# A minibinder against a Propionibacteriaceae nucleotidyltransferase family protein

The surface that the binder covered on this target, a nucleotidyltransferase family protein from Propionibacteriaceae, had three parts. One was a helix bearing a tryptophan and several acidic side chains. Another was a group of aspartates on and beside the strands, and the third was a short stretch presenting histidine, arginine and leucine.

Target sequence: MDATLLADIDRRAAIEATSRSSVIRAALQAYLAGAPRGVLKISADSLRRIAEIGDRYGLASLEVFGSVAAGTATPASDVDLLYELRPGRRLGWEIEDLTAELAEVFGRPVDLVARTALHPRLKDAVLNQAQAIYAT

The starting design was a helical minibinder of 80 residues: SELERAYEEIVEELERDGFEDSEDAYLYFFALYRLARRTKDRRLRRDYLRRFRRAFSNYKGIPPRARKRFLQRMRAIEAQ

The two are predicted to dock like this:
Amino acid sequence: MDATLLADIDRRAAIEATSRSSVIRAALQAYLAGAPRGVLKISADSLRRIAEIGDRYGLASLEVFGSVAAGTATPASDVDLLYELRPGRRLGWEIEDLTAELAEVFGRPVDLVARTALHPRLKDAVLNQAQAIYAT
Amino acid sequence: SELERAYEEIVEELERDGFEDSEDAYLYFFALYRLARRTKDRRLRRDYLRRFRRAFSNYKGIPPRARKRFLQRMRAIEAQ
């Protein structure tokens, strides 16, 4: 693999807040799936990894919304996630570590939105389409 | 899109009202990063990056690991 390609992959990974291996994995998964499908399915293995992460960070729930939930996601689409914490749990800047771990699972950028901080202008768009992927 | 418009409004609110805690700071920096990453308008991207850099240099509460990630993100966007 030439150095220019690796540099481009690394640049993509940095922009998307993920790793080189995650970018490569996502690209291979899209290629092996054939022509673009428009919908990214969450595998059983990914759900197990998400559950382990959710337990470690003290999440009460994690839901997908946006294009992934609506079935219009492309391989380039962000994964929009709505989270809620268990009573008494606070993340502070740990939210960055959580985001990075989830991006590894999805192989693409993840946007985390706190359910308790959901901006009123986002409420209808988010809550009508949210689908649980982790809950305690 | 509705999400990008909502993030623009959140950024404006936080610039107007300031940060009450680290969660506000995270939201502000992440919103600007997302807006800069997704816009097709080069002038708007530069404006988001400028606002990010100004606030980021003035805010001292960011842990080293998070600071490194944001700096890497900003450099990658600027190289586009």

All structures and outcomes described here were predicted by a model, and experiments might show something different. Each variant carried one mutation in the binder and was compared with the current lead, the best design up to that point.

## The binder's tip and the target's Trp93 helix

The first variant changed glutamate 2 to leucine and ranked about level with the starting design. The glutamate, at the tip of the binder's first helix, had only grazed target Leu122. The leucine could not be placed reliably, so the contacts offered little explanation, and the mutation was not kept.

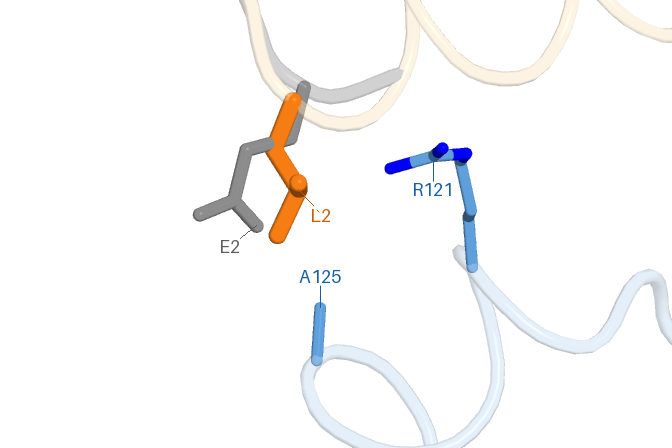
Glutamate 2 to leucine is shown near target Arg121 and Ala125, with the old side chain in gray, the new one in orange and target residues in blue. Each close-up shows one of several predicted models, with close polar atoms joined by dashes; the text counts only contacts that most of the models share.

Changing tyrosine 26 to tryptophan, in the second helix, was computed to be favorable. The tyrosine had rested against target Trp93, Ile95 and Glu96. Tryptophan kept these contacts and formed a hydrogen bond to Glu96, and its larger ring system probably covered this surface more fully. This variant became the current lead.

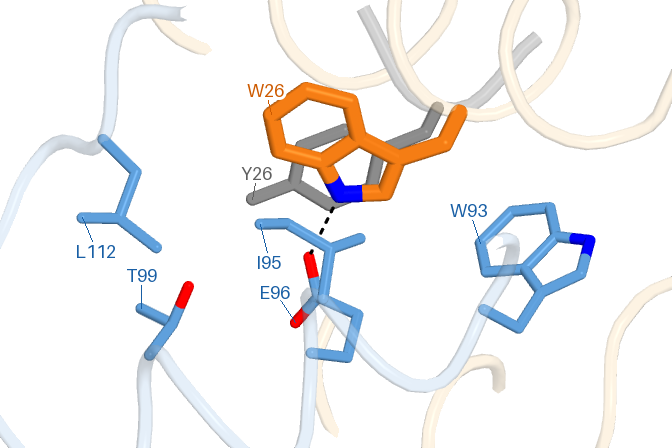
Tyrosine 26 to tryptophan is shown with target Trp93, Ile95, Glu96, Thr99 and Leu112.

A variant taking alanine 66 to valine, in the fourth helix, ranked higher. Both side chains lay against target Trp93 and Glu96, but with valine present, binder Ala25 and Tyr59 also met Trp93. The added bulk may have helped the binder fit more closely around that ring. Val66 was carried forward with Trp26.

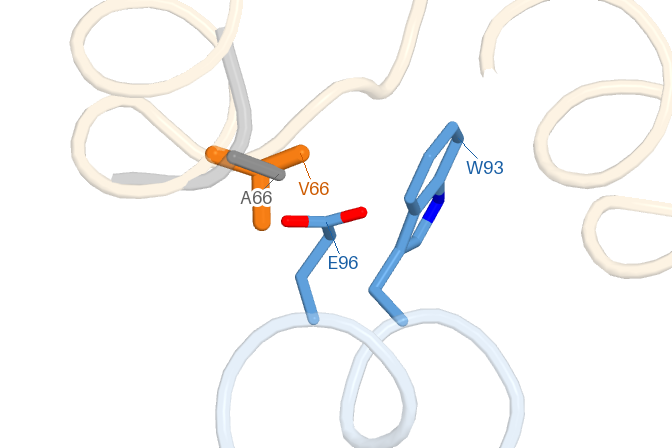
Alanine 66 to valine is shown beside target Trp93 and Glu96.

## The target's charged side chains and their neighbors

Mutating arginine 34 to lysine, in the second helix, was expected to reduce affinity. Arginine had formed salt bridges with target Asp80 and Asp111, whereas lysine reached only Asp111. Binder Arg38 also lost its pairing with target Asp78. The charge was unchanged, which suggested that arginine's longer reach and broad guanidinium group better suited neighboring carboxylates. Arg34 stayed.

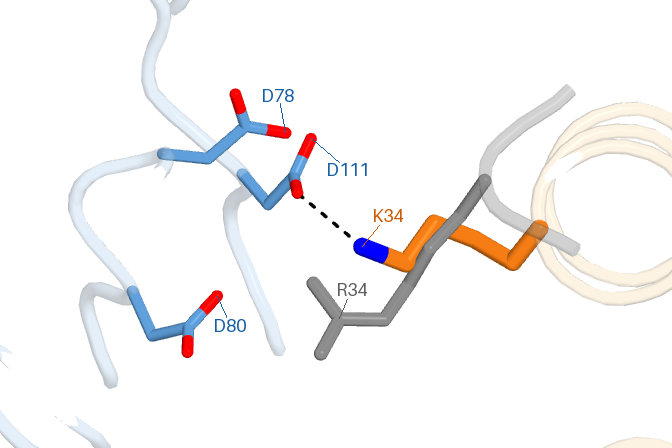
Arginine 34 to lysine is shown with target Asp78, Asp80 and Asp111.

The mutation of phenylalanine 70 to tyrosine, in the fourth helix, ranked far worse. The ring still lay against target Glu96 and now hydrogen bonded to it. Elsewhere, however, binder Glu23 lost its hydrogen bonds to the backbone of target Leu91 and Gly92, and binder Ala25 parted from target Trp93. Accommodating the hydroxyl may have shifted the binder, so that a local gain came at a wider cost. Phe70 was retained.

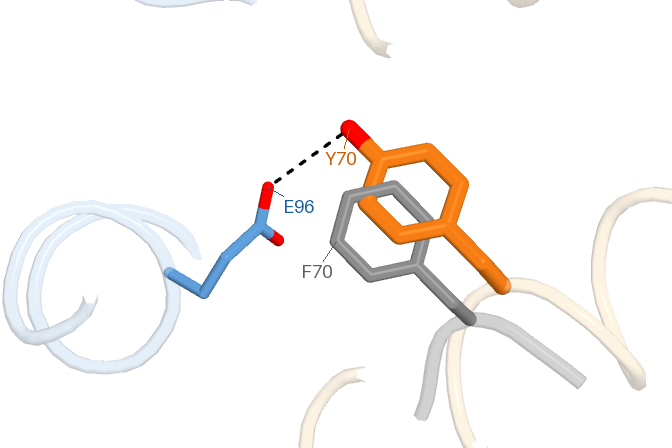
Phenylalanine 70 to tyrosine is shown next to target Glu96.

Changing glutamate 9 to threonine, in the first helix, made the design far less likely to bind, by the model. The glutamate had lain against target His119, hydrogen bonded to it and formed a salt bridge with target Arg121. The threonine's placement was uncertain, but a short, neutral side chain would probably be unable to replace these interactions. The current lead kept Glu9.

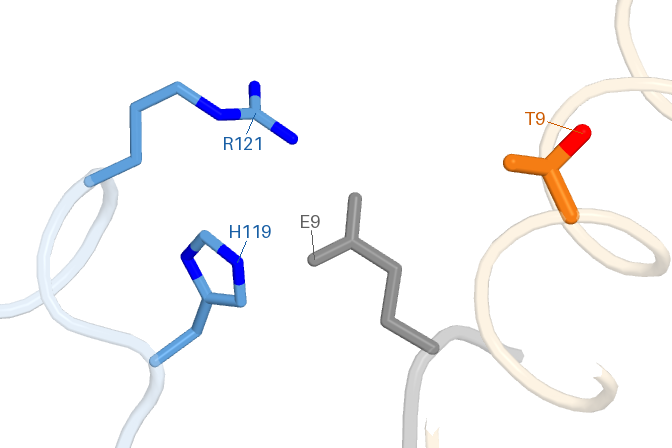
Glutamate 9 to threonine is shown with target His119 and Arg121, with the variant laid onto the earlier design's pose.

In the fourth helix, arginine 69 to lysine ranked lower. Arginine had paired with target Glu96 and Asp97 and touched Ala100. Lysine kept the salt bridge to Asp97 but met Glu96 through a hydrogen bond to its backbone. Packing was also lost between binder Phe70 and target Glu96, and between binder Arg34 and target Asp111. As at position 34, lysine seemed less able to span adjacent acids, and it was not adopted.

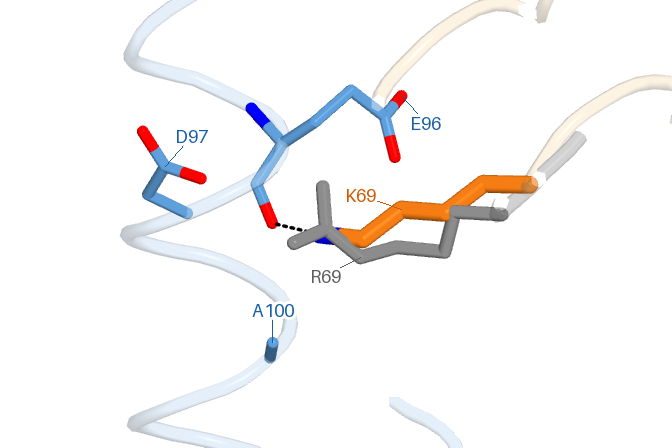
Arginine 69 to lysine is shown with target Glu96, Asp97 and Ala100.

## Between the Trp93 helix and the strand aspartates

Returning tryptophan 26 to tyrosine, now with Val66 present, was computed to be unfavorable. Tyrosine contacted the same target residues, Trp93, Ile95 and Glu96, and this time it too hydrogen bonded to Glu96, so that bond alone could not explain tryptophan's advantage. Binder Ala6 gained contact with target Leu122, but binder Glu23 lost its bonds to the target backbone and binder Arg69 left target Ala100. The larger ring may have seated the surrounding interface better, and Trp26 remained.

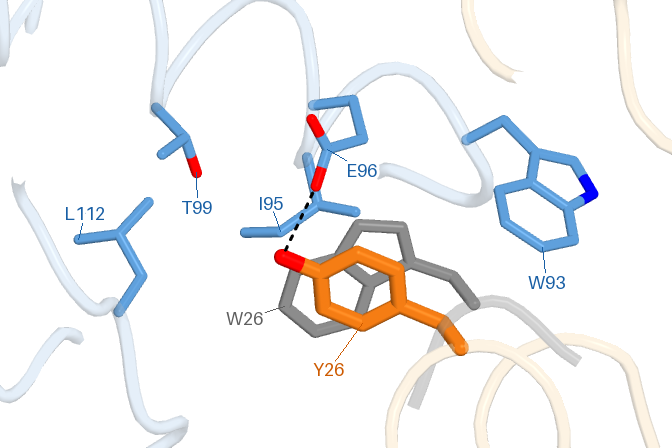
Tryptophan 26 to tyrosine is shown among target Trp93, Ile95, Glu96, Thr99 and Leu112.

The variant changing leucine 3 to arginine, in the first helix, ranked far higher. Leucine had made a nonpolar contact with target Phe65. Arginine instead formed salt bridges with target Asp80 and Asp111 while lying along Leu122. Nearby, binder Glu2 moved off target Leu122, binder Ala6 settled against it, and Glu2 and Arg5 of the binder both leaned on target Arg121. Binder Arg34 gave up its bridge to target Asp80, and binder Glu23 its bond to target Leu91. A long, positive side chain apparently suited a site where acids bordered a nonpolar patch. With Arg3 added to Trp26 and Val66, this variant became the current lead.

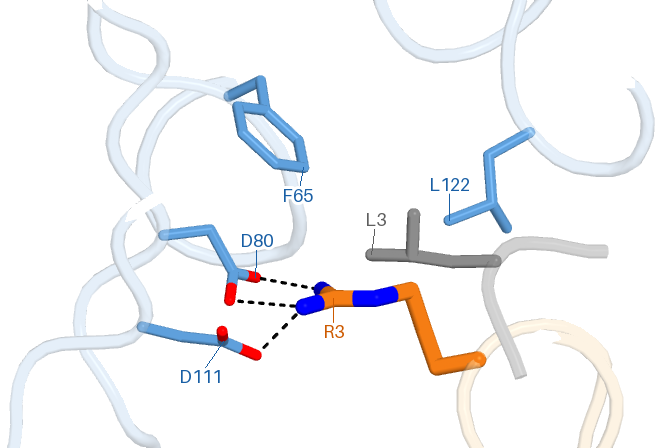
Leucine 3 to arginine is shown with target Phe65, Asp80, Asp111 and Leu122.

A charge reversal, arginine 69 to glutamate, was expected to reduce affinity. The salt bridges to target Glu96 and Asp97 and the contact with Ala100 disappeared, leaving only a glancing contact with Glu96. Farther away, target Asp111 exchanged binder Arg3 for Arg37 as a partner, and binder Arg38 lost target Asp78. The acidic target helix probably repelled the new carboxylate. Arg69 was kept.

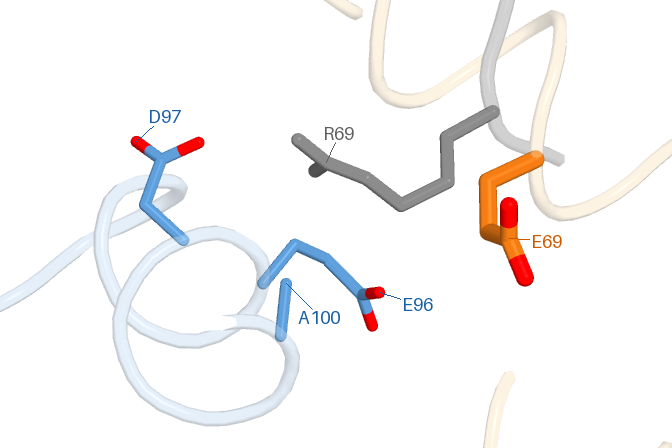
Arginine 69 to glutamate is shown beside target Glu96, Asp97 and Ala100.

## The binder's second helix against target Trp93

Mutating serine 22 to alanine left the ranking essentially unchanged. Both residues touched target Trp93, and alanine also met Gly92. Binder Glu23 gained contacts with target Leu91 and Gly92, while binder Glu2 lost its packing against target Arg121. The serine hydroxyl appeared dispensable, but removing it brought no clear benefit, so the current lead stood.

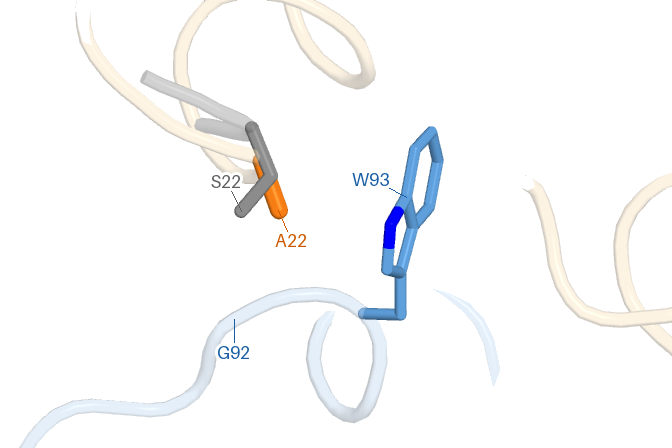
Serine 22 to alanine is shown with target Gly92 and Trp93.

Phenylalanine 29 to tyrosine was computed to be strongly unfavorable. Phenylalanine had rested on target Trp93, whereas tyrosine held no consistent contact with the target. Binder Phe70 came into contact with Trp93, but binder Arg3 lost its salt bridge to target Asp111. The hydroxyl may have lacked room or a polar partner in this nonpolar cluster, and the variant was set aside.

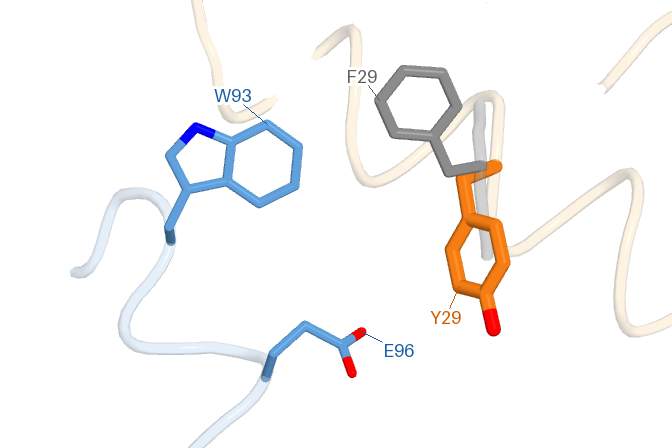
Phenylalanine 29 to tyrosine is shown near target Trp93 and Glu96.

With the mutation of tryptophan 26 to glycine, the design ranked far lower. The contacts with target Ile95 and Glu96 vanished, and only a trace of the one with Trp93 survived. Binder Arg69 also lost its salt bridge to Glu96. Having no side chain, glycine probably left a gap in the interface, and its flexibility may also have weakened the helix. Trp26 was retained.

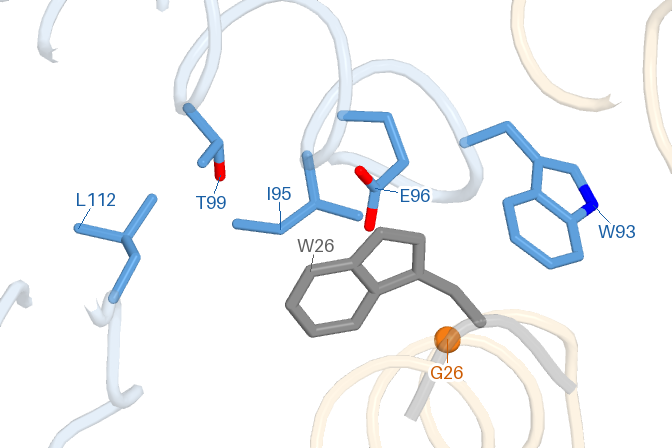
Tryptophan 26 to glycine is shown with target Trp93, Ile95, Glu96, Thr99 and Leu112.

## The target's acidic patches and the His119 edge

Changing arginine 3 to glutamate made binding far less likely, by the model. The salt bridges from this position to target Asp80 and Asp111 were lost, and glutamate merely brushed Leu122. Binder Arg34 and Arg37 took up bridges to those aspartates, but binder Glu2, Arg5 and Ala6 lost interactions with target Arg121 or Leu122. Repulsion from the aspartates plausibly loosened this end of the first helix. Arg3 stayed in place.

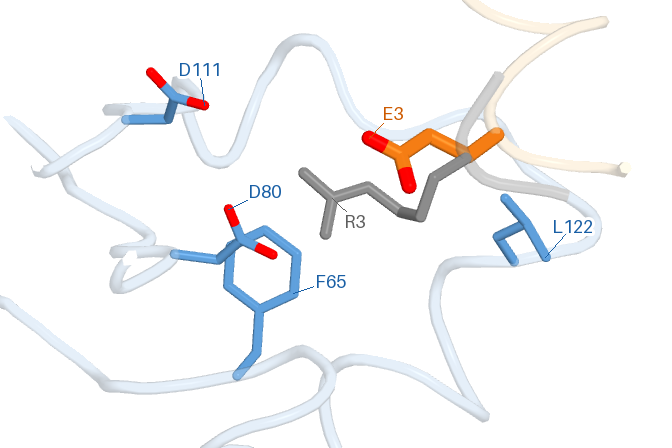
Arginine 3 to glutamate is shown with target Phe65, Asp80, Asp111 and Leu122.

The variant taking tryptophan 26 to arginine ranked worse. Arginine still lay against target Trp93, Ile95 and Glu96, and it formed a salt bridge with Glu96. However, binder Arg5, Glu9 and Glu23 lost contacts with target Arg121, His119 and Gly92, respectively. The penalty was smaller than for glycine, which suggested that a long side chain could partly fill the site, although even a complementary charge did not make up for the broad ring. The mutation was not kept.

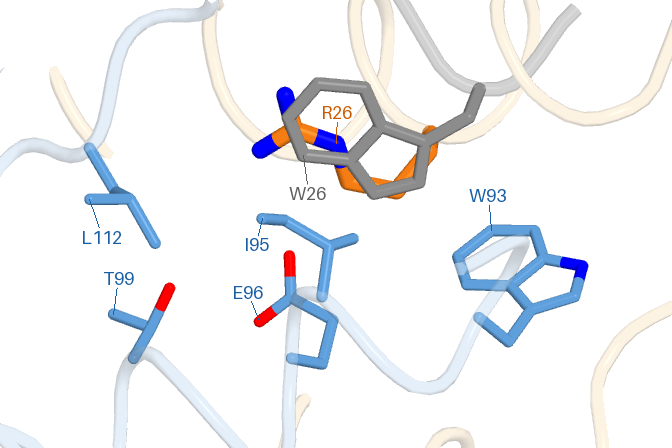
Tryptophan 26 to arginine is shown among target Trp93, Ile95, Glu96, Thr99 and Leu112.

Alanine 6 to histidine, in the first helix, was computed to be roughly neutral. Alanine had fitted against target His119 and Leu122, while histidine only skimmed His119, and binder Glu9 lost its contacts with that residue. New contacts joined binder Arg38 to the backbone of target Ala76, and the binder's own Ala76 to target Ala14. These gains may have offset the losses, though the contacts did not settle the matter. The current lead was unchanged.

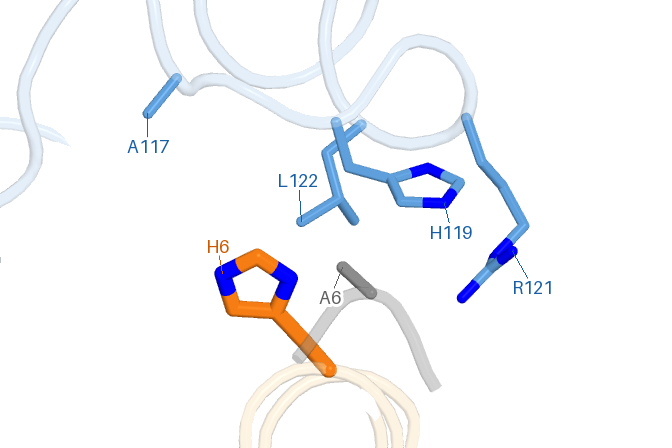
Alanine 6 to histidine is shown with target Ala117, His119, Arg121 and Leu122.

## The interface as a whole

The best design overall combined tyrosine 26 to tryptophan, alanine 66 to valine and leucine 3 to arginine. It ranked far higher than the starting design, and its interface was predicted with confidence.

Final sequence: SERERAYEEIVEELERDGFEDSEDAWLYFFALYRLARRTKDRRLRRDYLRRFRRAFSNYKGIPPRVRKRFLQRMRAIEAQ

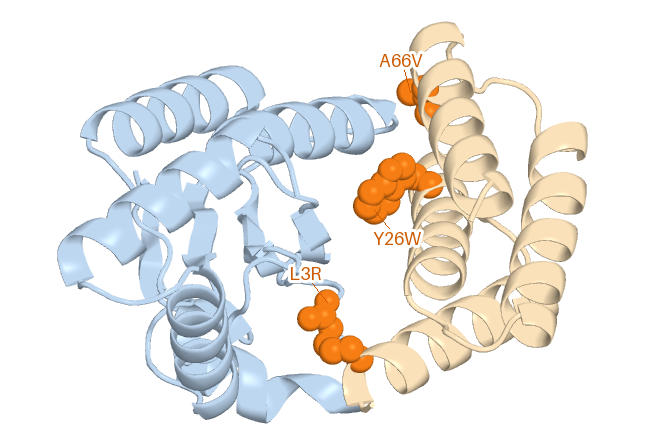
The whole final complex is shown with the target in pale blue, the binder in pale orange and the side chains that differ from the start as orange spheres.

The predictions favored a close, largely nonpolar fit around target Trp93. On the binder, this meant tryptophan at position 26 over tyrosine, arginine and especially glycine, valine over alanine at 66, and phenylalanine at 29. Phenylalanine was also preferred at binder position 70, against target Glu96.

Around that center, the predictions favored long side chains of complementary charge. Binder arginines at 3 and 34 served the patch formed by target Asp80 and Asp111, arginine at 69 spanned target Glu96 and Asp97, and glutamate at 9 engaged target His119 and Arg121. Binder positions 2, 6 and 22 each tolerated the one substitution tried.

The changes to avoid, by the model, were tyrosine at binder position 29 or 70, lysine at 34 or 69, glutamate at 3 or 69, and threonine at 9. A new hydrogen bond or salt bridge was not enough by itself to raise predicted affinity, and each had to be weighed against what the rest of the interface lost.